Q: What is the starting design, and how does it sit on its target?

A: It is a nanobody against a bacterial TonB family protein. All structures and binding outcomes here are computed, not measured.

Q: The target reads: MRGGLNNRGPAASGGSGKAARSREEIELIFDRNKGRIYSLYACALRDNAELQGKLVLEFTIAPSGEVTMCRVVSSELKDPDLERKIIALVRLFRFDPKDVDSVTTTKPIDFFPA

The nanobody reads: QVQLVESGGGLVQPGGSLRLSCAASGFTLSGRATAWFRQAPGKEREGVSWLNSSGSRTTYVDSVKDRFTISRHNANNTVYLQMNMLKPEDTAIYYCAAQPPGAVVMMPQLFEYWGQGTQVTVSS

Predicted complex (target, then binder):
Amino acid sequence: MRGGLNNRGPAASGGSGKAARSREEIELIFDRNKGRIYSLYACALRDNAELQGKLVLEFTIAPSGEVTMCRVVSSELKDPDLERKIIALVRLFRFDPKDVDSVTTTKPIDFFPA
Amino acid sequence: QVQLVESGGGLVQPGGSLRLSCAASGFTLSGRATAWFRQAPGKEREGVSWLNSSGSRTTYVDSVKDRFTISRHNANNTVYLQMNMLKPEDTAIYYCAAQPPGAVVMMPQLFEYWGQGTQVTVSS
């Protein structure tokens, strides 16, 4: 099911004609780490009950599986400390090493209190 | 027995309005985050509207903002979706869903109860 808070990002693109790393793998890795992402948000909510909105990250995945860049493209959160913590967490993600091009793509993440 | 039952769907002309109801039995909706989802033929199910557990906060997918309103009436143990200015692209089966009590954040994978859906058709 896609579409609790409608968080799917665009398909990944390659740069040199080699196969690109699949969007499905990217979404799987984010899904495996979603609990960690949302735990950071839950902690931030304790200090700022008004905190909600869409965060769009841009990040680069090397063929090694390392995340070599992650930055905020846009944020409705307006909470720099939470944003920094999420960036640091995403930079720790590890994808399977593969013979694919480095890919730069985005991930929208919606944050809403329950 | 525990269930969510949607009602209020039907055929309506573009520009019309419908109010969907989602009645819970066997458990209390108060204290639970709730949401409406929809699925058009040949498309993936998508979230439409979300209400947090206290009922103090709502959000909507962009395509329905300012046209749809989610609300919960605790006395009736029912959540509603008021749909105004309906368009043909709103045609879908609409489902309501509820998360367990005590959740702090809204997560798509945490909806534990789902209704069977009600059809909304917007056509001239």
């Amino acid at each position: 099911m896609r579409g609790g808070l409608n968080n799917r990002g665009p398909a990944a693109s390659g740069g040199s004609g080699k196969a690109a790393r699949s969007r499905e793998e990217i979404e799987l890795i984010f899904d495996r780490n979603k609990g960690r992402i949302y735990s950071l948000y839950a902690c931030a909510l304790r200090d700022n009950a008004e905190l909600q909105g869409k965060l769009v990250l841009e990040f680069t995945i090397a063929p090694s599986g390392e995340v070599t860049m992650c930055r905020v493209v846009s944020s409705e959160l307006k909470d720099p400390d939470l944003e920094r913590k999420i960036i640091a967490l995403v930079r720790l993600f590890r994808f399977d090493p593969k013979d694919v091009d480095s890919v730069t793509t985005t991930k929208p993440i919606d944050f809403f209190p329950a | 027995q525990v269930q969510l039952v949607e009602s209020g769907g039907g055929l309506v002309q573009p520009g019309g309005s419908l109010r969907l109801s989602c009645a819970a039995s066997g458990f209390t909706l108060s204290g639970r985050a709730t949401a409406w989802f929809r699925q058009a033929p040949g498309k993936e199910r998508e979230g439409v509207s979300w209400l947090n557990s206290s009922g103090s906060r709502t959000t909507y997918v962009d395509s329905v903002k300012d046209r749809f309103t989610i609300s919960r009436h605790n006395a009736n143990n029912t959540v509603y979706l008021q749909m105004n200015m309906l368009k043909p692209e709103d045609t879908a089966i609409y489902y309501c869903a509820a998360q367990p009590p005590g959740a702090v954040v809204m997560m798509p994978q945490l909806f534990e109860y789902w209704g069977q859906g009600t059809q909304v058709t917007v056509s001239s």

Which parts meet?

A: With sequential rather than antibody numbering, the binder's CDR3 lies against a target helix carrying Lys34, Tyr38, Tyr41 and Ala42, and forms backbone hydrogen bonds with Phe112 and Ala114 in the target's tail. CDR2 also covers that tail, while framework residues meet the target's N-terminus.

Q: What do the binder substitutions Ser53Met and Gln109Trp do together?

A: They bring a large predicted loss. Ser53 in CDR2 hydrogen-bonds to the backbone of target Ala114, and Gln109 in CDR3 rests against target Lys34. Methionine cannot donate that bond, but the candidate has no reliable pose, and neither substitution can be blamed individually.

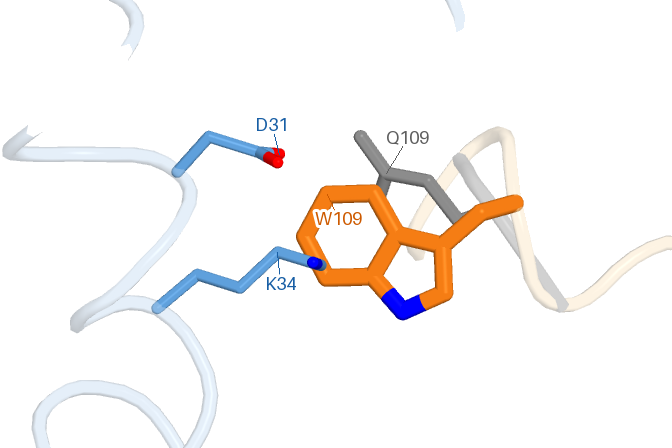
Gln109Trp near target Asp31 and Lys34, with the candidate overlaid on the earlier pose; the old side chain is gray, the new one orange and target residues blue. Only one of the repeated predictions is pictured each time, with dashes for its possible hydrogen bonds; the discussion ignores those that don't recur across predictions.

Q: How about Thr59Tyr with Leu110Phe?

A: Computed binding goes down. Thr59 in CDR2 touches target Phe112, whereas Leu110 in CDR3 has no consistent partner. With both enlarged into aromatic residues, the placement becomes uncertain and the cause stays unclear.

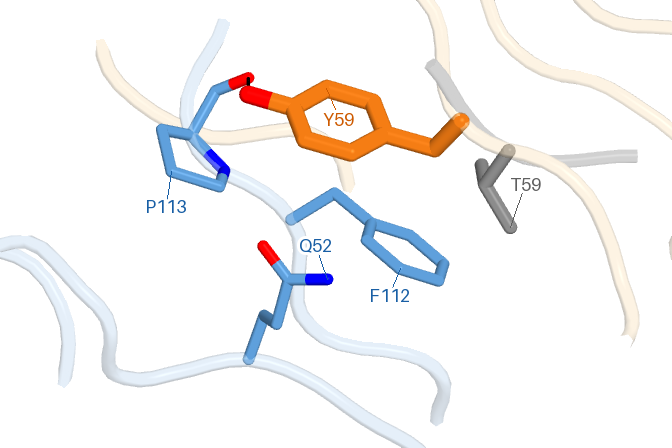
Thr59Tyr with target Gln52, Phe112 and Pro113.

Q: And Val104Asp, in CDR3?

A: It is predicted to destabilize the complex greatly. Val104 sits against target Ala42, its backbone bonded to Ala114. A charge may be costly beside that nonpolar helix residue, though no dependable pose emerges to show it.

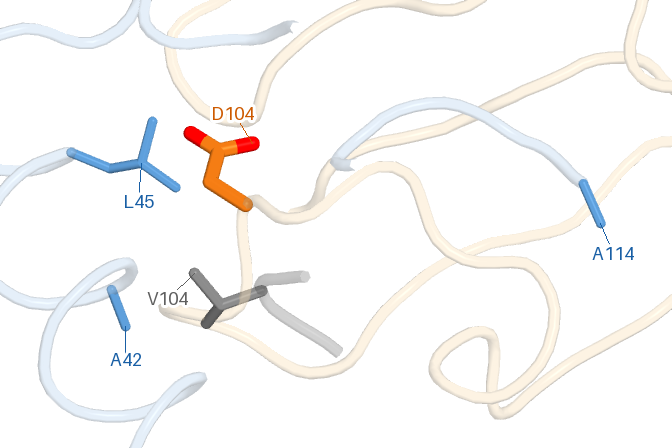
Val104Asp with target Ala42, Leu45 and Ala114.

Q: What follows from Met107Ile plus Pro108Ile?

A: Predicted affinity decreases sharply. In CDR3, Met107 lies against target Lys34 and Tyr38, and Pro108 against Gly4. Losing methionine's reach or proline's rigidity could disturb the loop, but the candidate's position is unresolved.

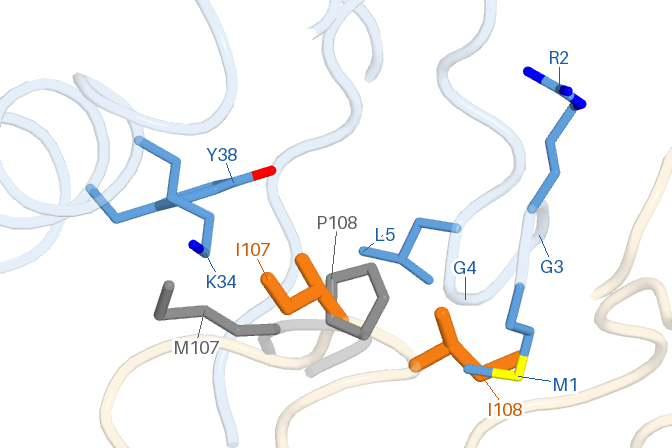
Met107Ile and Pro108Ile overlaid on the earlier pose, near target Gly4, Lys34 and Tyr38.

Q: What does Ser53Leu do alone?

A: This is expected to be a much weaker binder, with no trustworthy pose. Leucine lacks a hydroxyl to bond with target Ala114, suggesting that the starting arrangement needs this bond or has little room here.

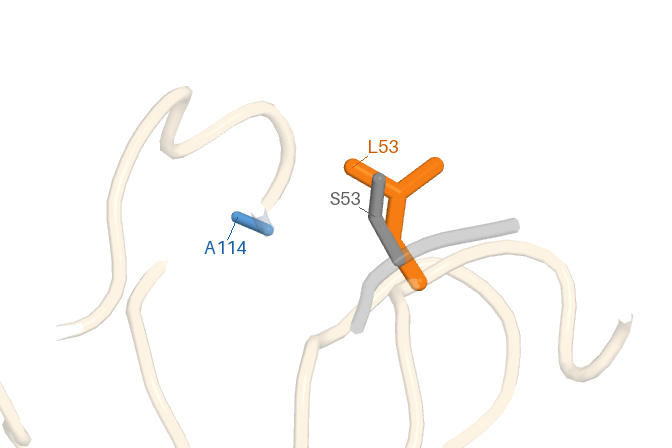
Ser53Leu beside target Ala114.

Q: What about Gln99Met together with Gln109Trp?

A: The pair gives a predicted gain and becomes the current lead. Gln99 in CDR3 only grazes target Ala114, and Met99 has no lasting contact. Where Gln109 meets only Lys34, Trp109 spreads across target Phe30, Asp31, Lys34 and Ile37 on the helix and Lys107 and Ile109 on a strand. Its broad ring plausibly fills the space between them, although the two substitutions are not separated.

The binder also shifts. Its Glu44 trades a salt bridge with target Arg2 for one with Arg23, Trp50 leaves target Leu5 and gains Asp110, and Asp62 approaches the like-charged target Glu76.

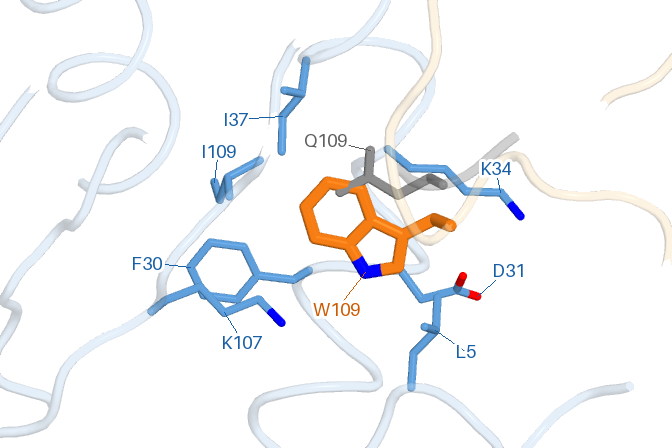
Gln109Trp with the old binder overlaid on the new pose, among target Phe30, Asp31, Lys34, Ile37, Lys107 and Ile109.

Q: How does Thr59Tyr fare on that background?

A: Computed binding goes up, and the substitution is kept. Tyr59 retains threonine's contact with target Phe112 and extends to Gln52, probably because the ring covers more surface. The earlier predicted loss involved both Leu110Phe and a different background, so either could explain the contrast.

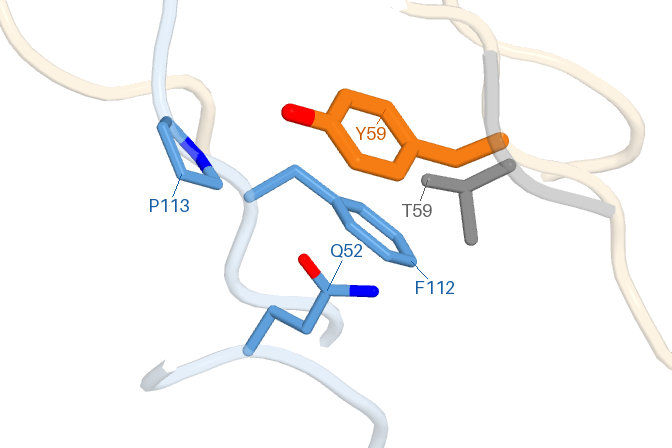
Thr59Tyr alongside target Gln52, Phe112 and Pro113.

Q: What happens with Tyr59Gly?

A: Predicted affinity falls steeply. Glycine hardly reaches target Gln52 or Phe112, and binder Trp109 loses its Lys107 contact and backbone bond to Lys34. A new salt bridge from binder Glu46 to target Lys54 apparently cannot make up for this.

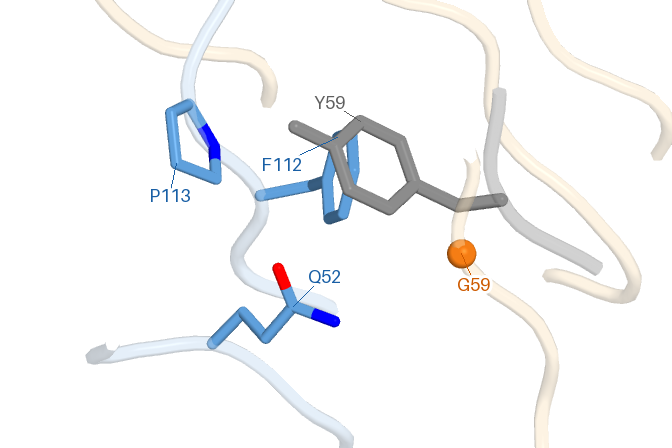
Tyr59Gly with target Gln52, Phe112 and Pro113.

Q: And Tyr59Asp?

A: That is a large predicted loss too. Aspartate touches target Phe112 but not Gln52, and the binder moves, regaining the Ser53 bond to Ala114 while losing the Glu44 salt bridge to Arg23. Taken together, the variants suggest that position 59 benefits from a large, uncharged side chain.

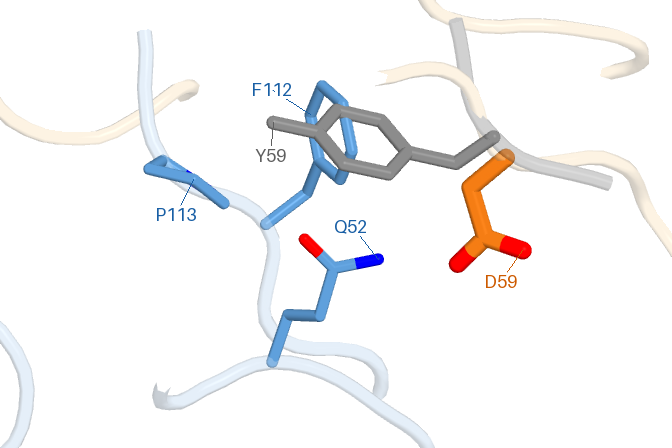
Tyr59Asp with target Gln52, Phe112 and Pro113.

Q: What is the effect of Asn52Leu in CDR2?

A: It is expected to make a far weaker binder. Asn52 contacts target Ala114, and leucine adds Pro113, but binder Met107 loses target Ile37 and Tyr38. Nonpolar bulk against the tail may pull CDR3 off the helix, outweighing the local contact.

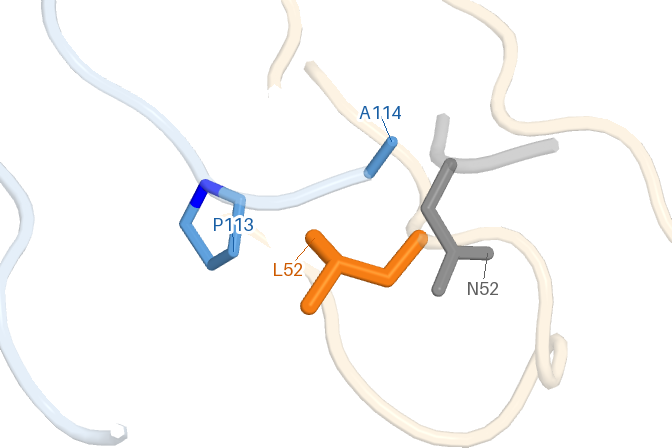
Asn52Leu beside target Pro113 and Ala114.

Q: What does Val104Asp do in the current lead?

A: Here it is predicted to stabilize the complex, and it is carried forward. Valine in this pose offers only its backbone bond to target Ala114, no longer resting on Ala42. Aspartate keeps that bond and both touches and hydrogen-bonds to Tyr38. Binder Arg57 gains a salt bridge to target Glu50, although a few helix contacts lapse. The shifted pose probably gives the carboxylate a partner it lacked in the starting design.

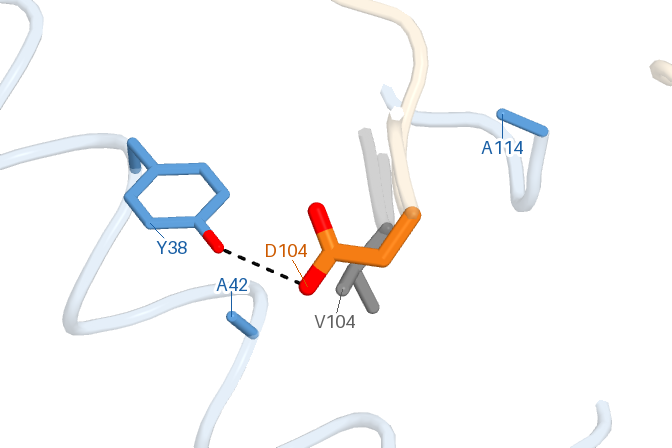
Val104Asp with target Tyr38, Ala42 and Ala114.

Q: How do Trp50Leu and Arg57Tyr fare as a pair?

A: Computed binding drops a long way, and the pose is uncertain. These CDR2 substitutions remove a ring lying against target Asp110 and Phe112 and the charge paired with Glu50. Either could matter.

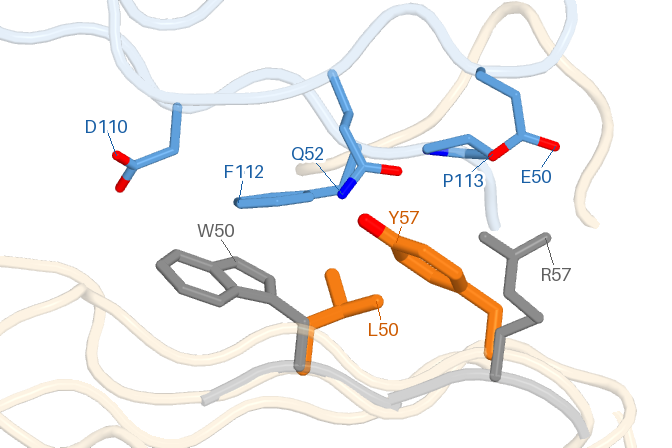
Trp50Leu and Arg57Tyr overlaid on the earlier pose, near target Glu50, Asp110 and Phe112.

Q: What about Met107Arg?

A: Predicted affinity decreases greatly. Met107 nestles among target Ile37, Tyr38 and Phe111. That largely hydrophobic patch would probably accommodate a charge poorly, though the arginine candidate cannot be placed reliably.

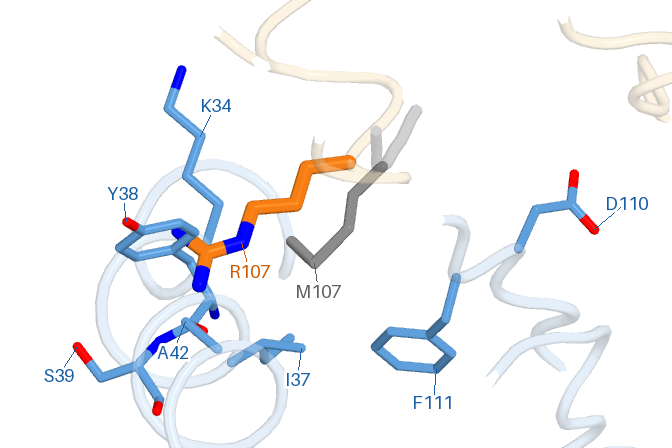
Met107Arg overlaid on the earlier pose, near target Ile37, Tyr38 and Phe111.

Q: And its neighbor, with Pro108Lys?

A: Computed binding is about unchanged, so proline stays. It only skims target Ile109 and Asp110, and lysine merely brushes Gly4, suggesting that this position contributes little directly.

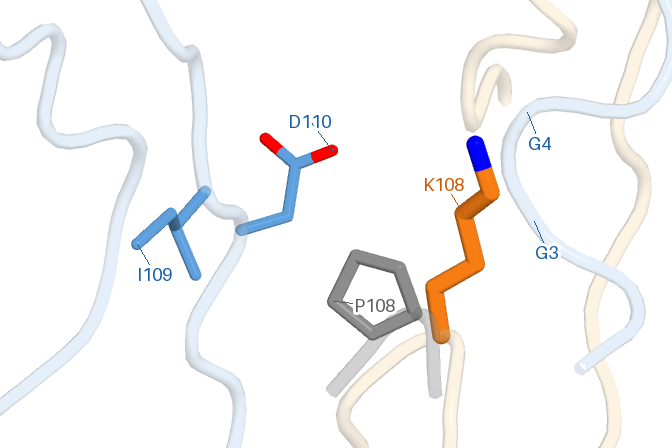
Pro108Lys with target Gly3, Gly4, Ile109 and Asp110.

Q: What does Ser53Met do by itself?

A: Predicted affinity holds steady, and the current lead stands. Ser53 now scarcely touches target Ala114, so there is no hydrogen bond to sacrifice. Methionine makes fuller contact there without a clear benefit.

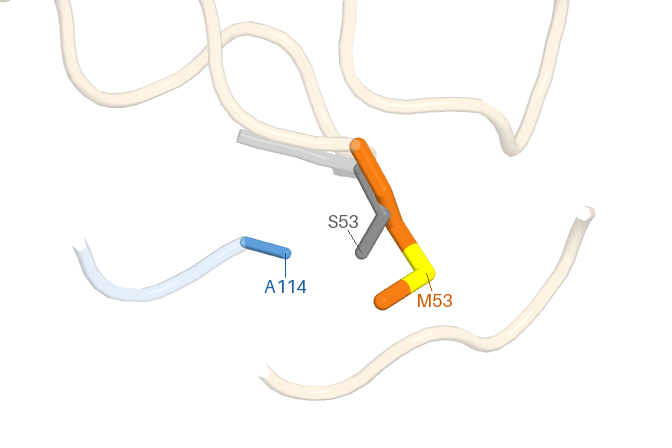
Ser53Met beside target Ala114.

Q: What comes of Trp50Val?

A: It is predicted to destabilize the complex severely, leaving no credible pose. Valine is probably too small to span target Asp110 and Phe112 as tryptophan does. This single substitution shows that the prediction depends on Trp50 even with Arg57 intact.

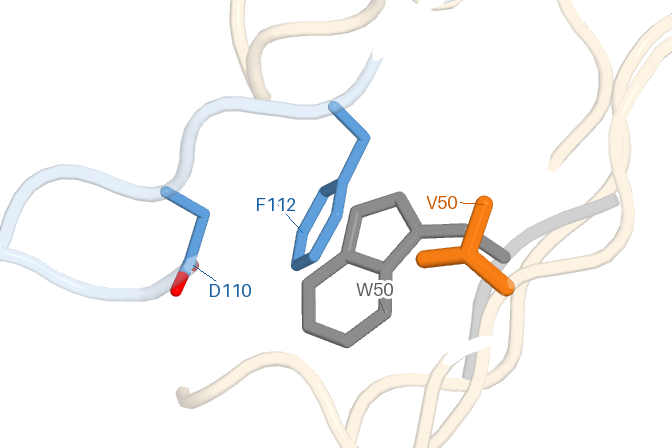
Trp50Val with target Asp110 and Phe112.

Q: How does Ser53Leu behave in this setting?

A: There is essentially no predicted change, and it is not adopted. Leucine rests on target Ala114, which serine hardly reaches. Its heavy predicted cost in the starting design fits the idea that serine matters when it makes the hydrogen bond.

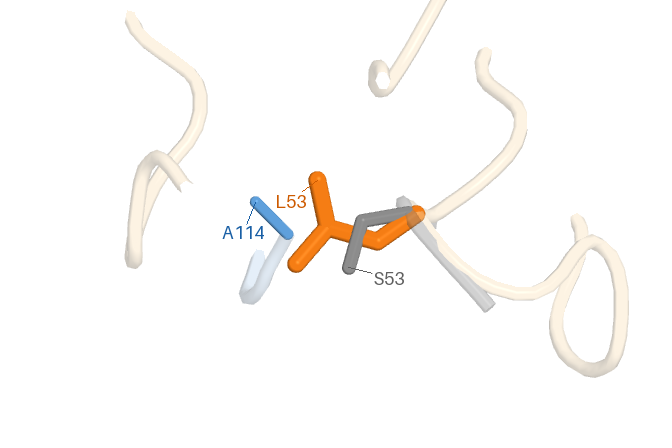
Ser53Leu next to target Ala114.

Q: And Ser53Tyr?

A: Computed binding stays level, so serine remains. Tyrosine likewise only grazes target Ala114. The salt bridge from binder Arg57 to target Glu50 disappears, which suggests that it is dispensable.

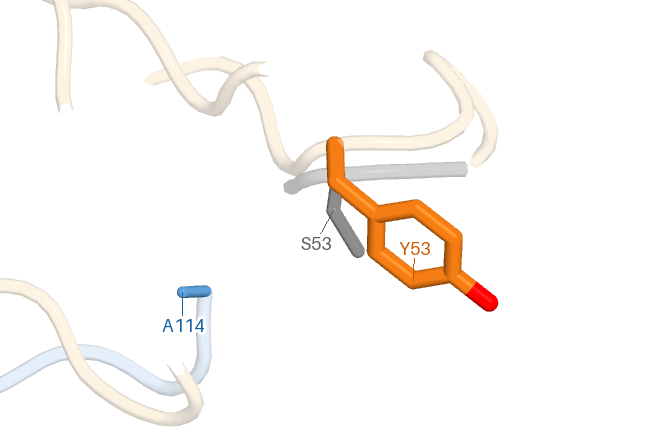
Ser53Tyr beside target Ala114.

Q: What does Asn52Ser do?

A: Predicted affinity increases, making this the current lead. Serine has less contact with target Ala114 than asparagine does, so the contacts do not explain the gain. Given the result with leucine, a small polar residue may simply leave the tail more room.

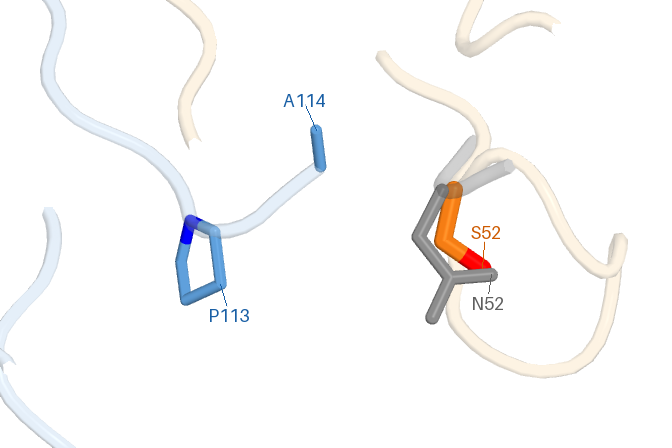
Asn52Ser beside target Pro113 and Ala114.

Q: Which design is best overall?

A: The one combining Asn52Ser, Thr59Tyr, Gln99Met, Val104Asp and Gln109Trp. It has a confidently modelled interface and is expected to be a much stronger binder than the starting design.

Its sequence is: QVQLVESGGGLVQPGGSLRLSCAASGFTLSGRATAWFRQAPGKEREGVSWLSSSGSRTYYVDSVKDRFTISRHNANNTVYLQMNMLKPEDTAIYYCAAMPPGADVMMPWLFEYWGQGTQVTVSS

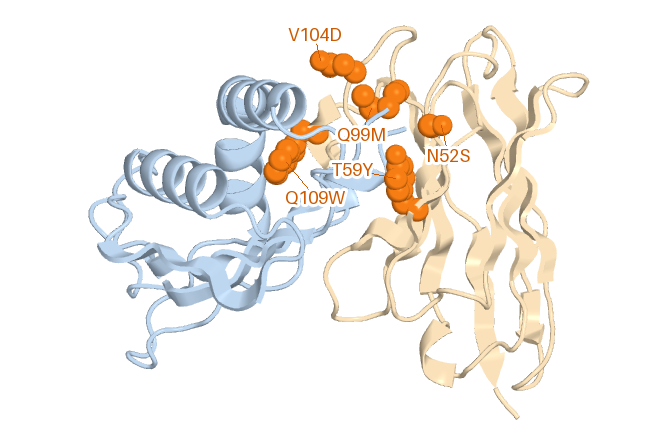
The whole final complex, with the target pale blue, the binder pale orange and side chains that differ from the start as orange spheres.

Q: What does this target want from a binder?

A: The predictions favor a CDR3 that grips both helix and tail. That means tryptophan at binder position 109 between target Phe30, Ile37 and Ile109, though its effect is not separated from that of Met99. It also means a flexible hydrophobic residue at 107 against Ile37, Tyr38 and Phe111, and aspartate at 104 where the pose lets it bond to Tyr38. The backbones of 104 and 106 hold target Ala114 and Phe112.

In CDR2, the predictions favor large aromatics at 50 and 59 around target Phe112, and a small polar residue at 52. Positions 53 and 108 tolerate change in the later pose with little predicted reward. They argue against shrinking 50 or 59, placing a charge at 59 or 107, and adding nonpolar bulk at 52.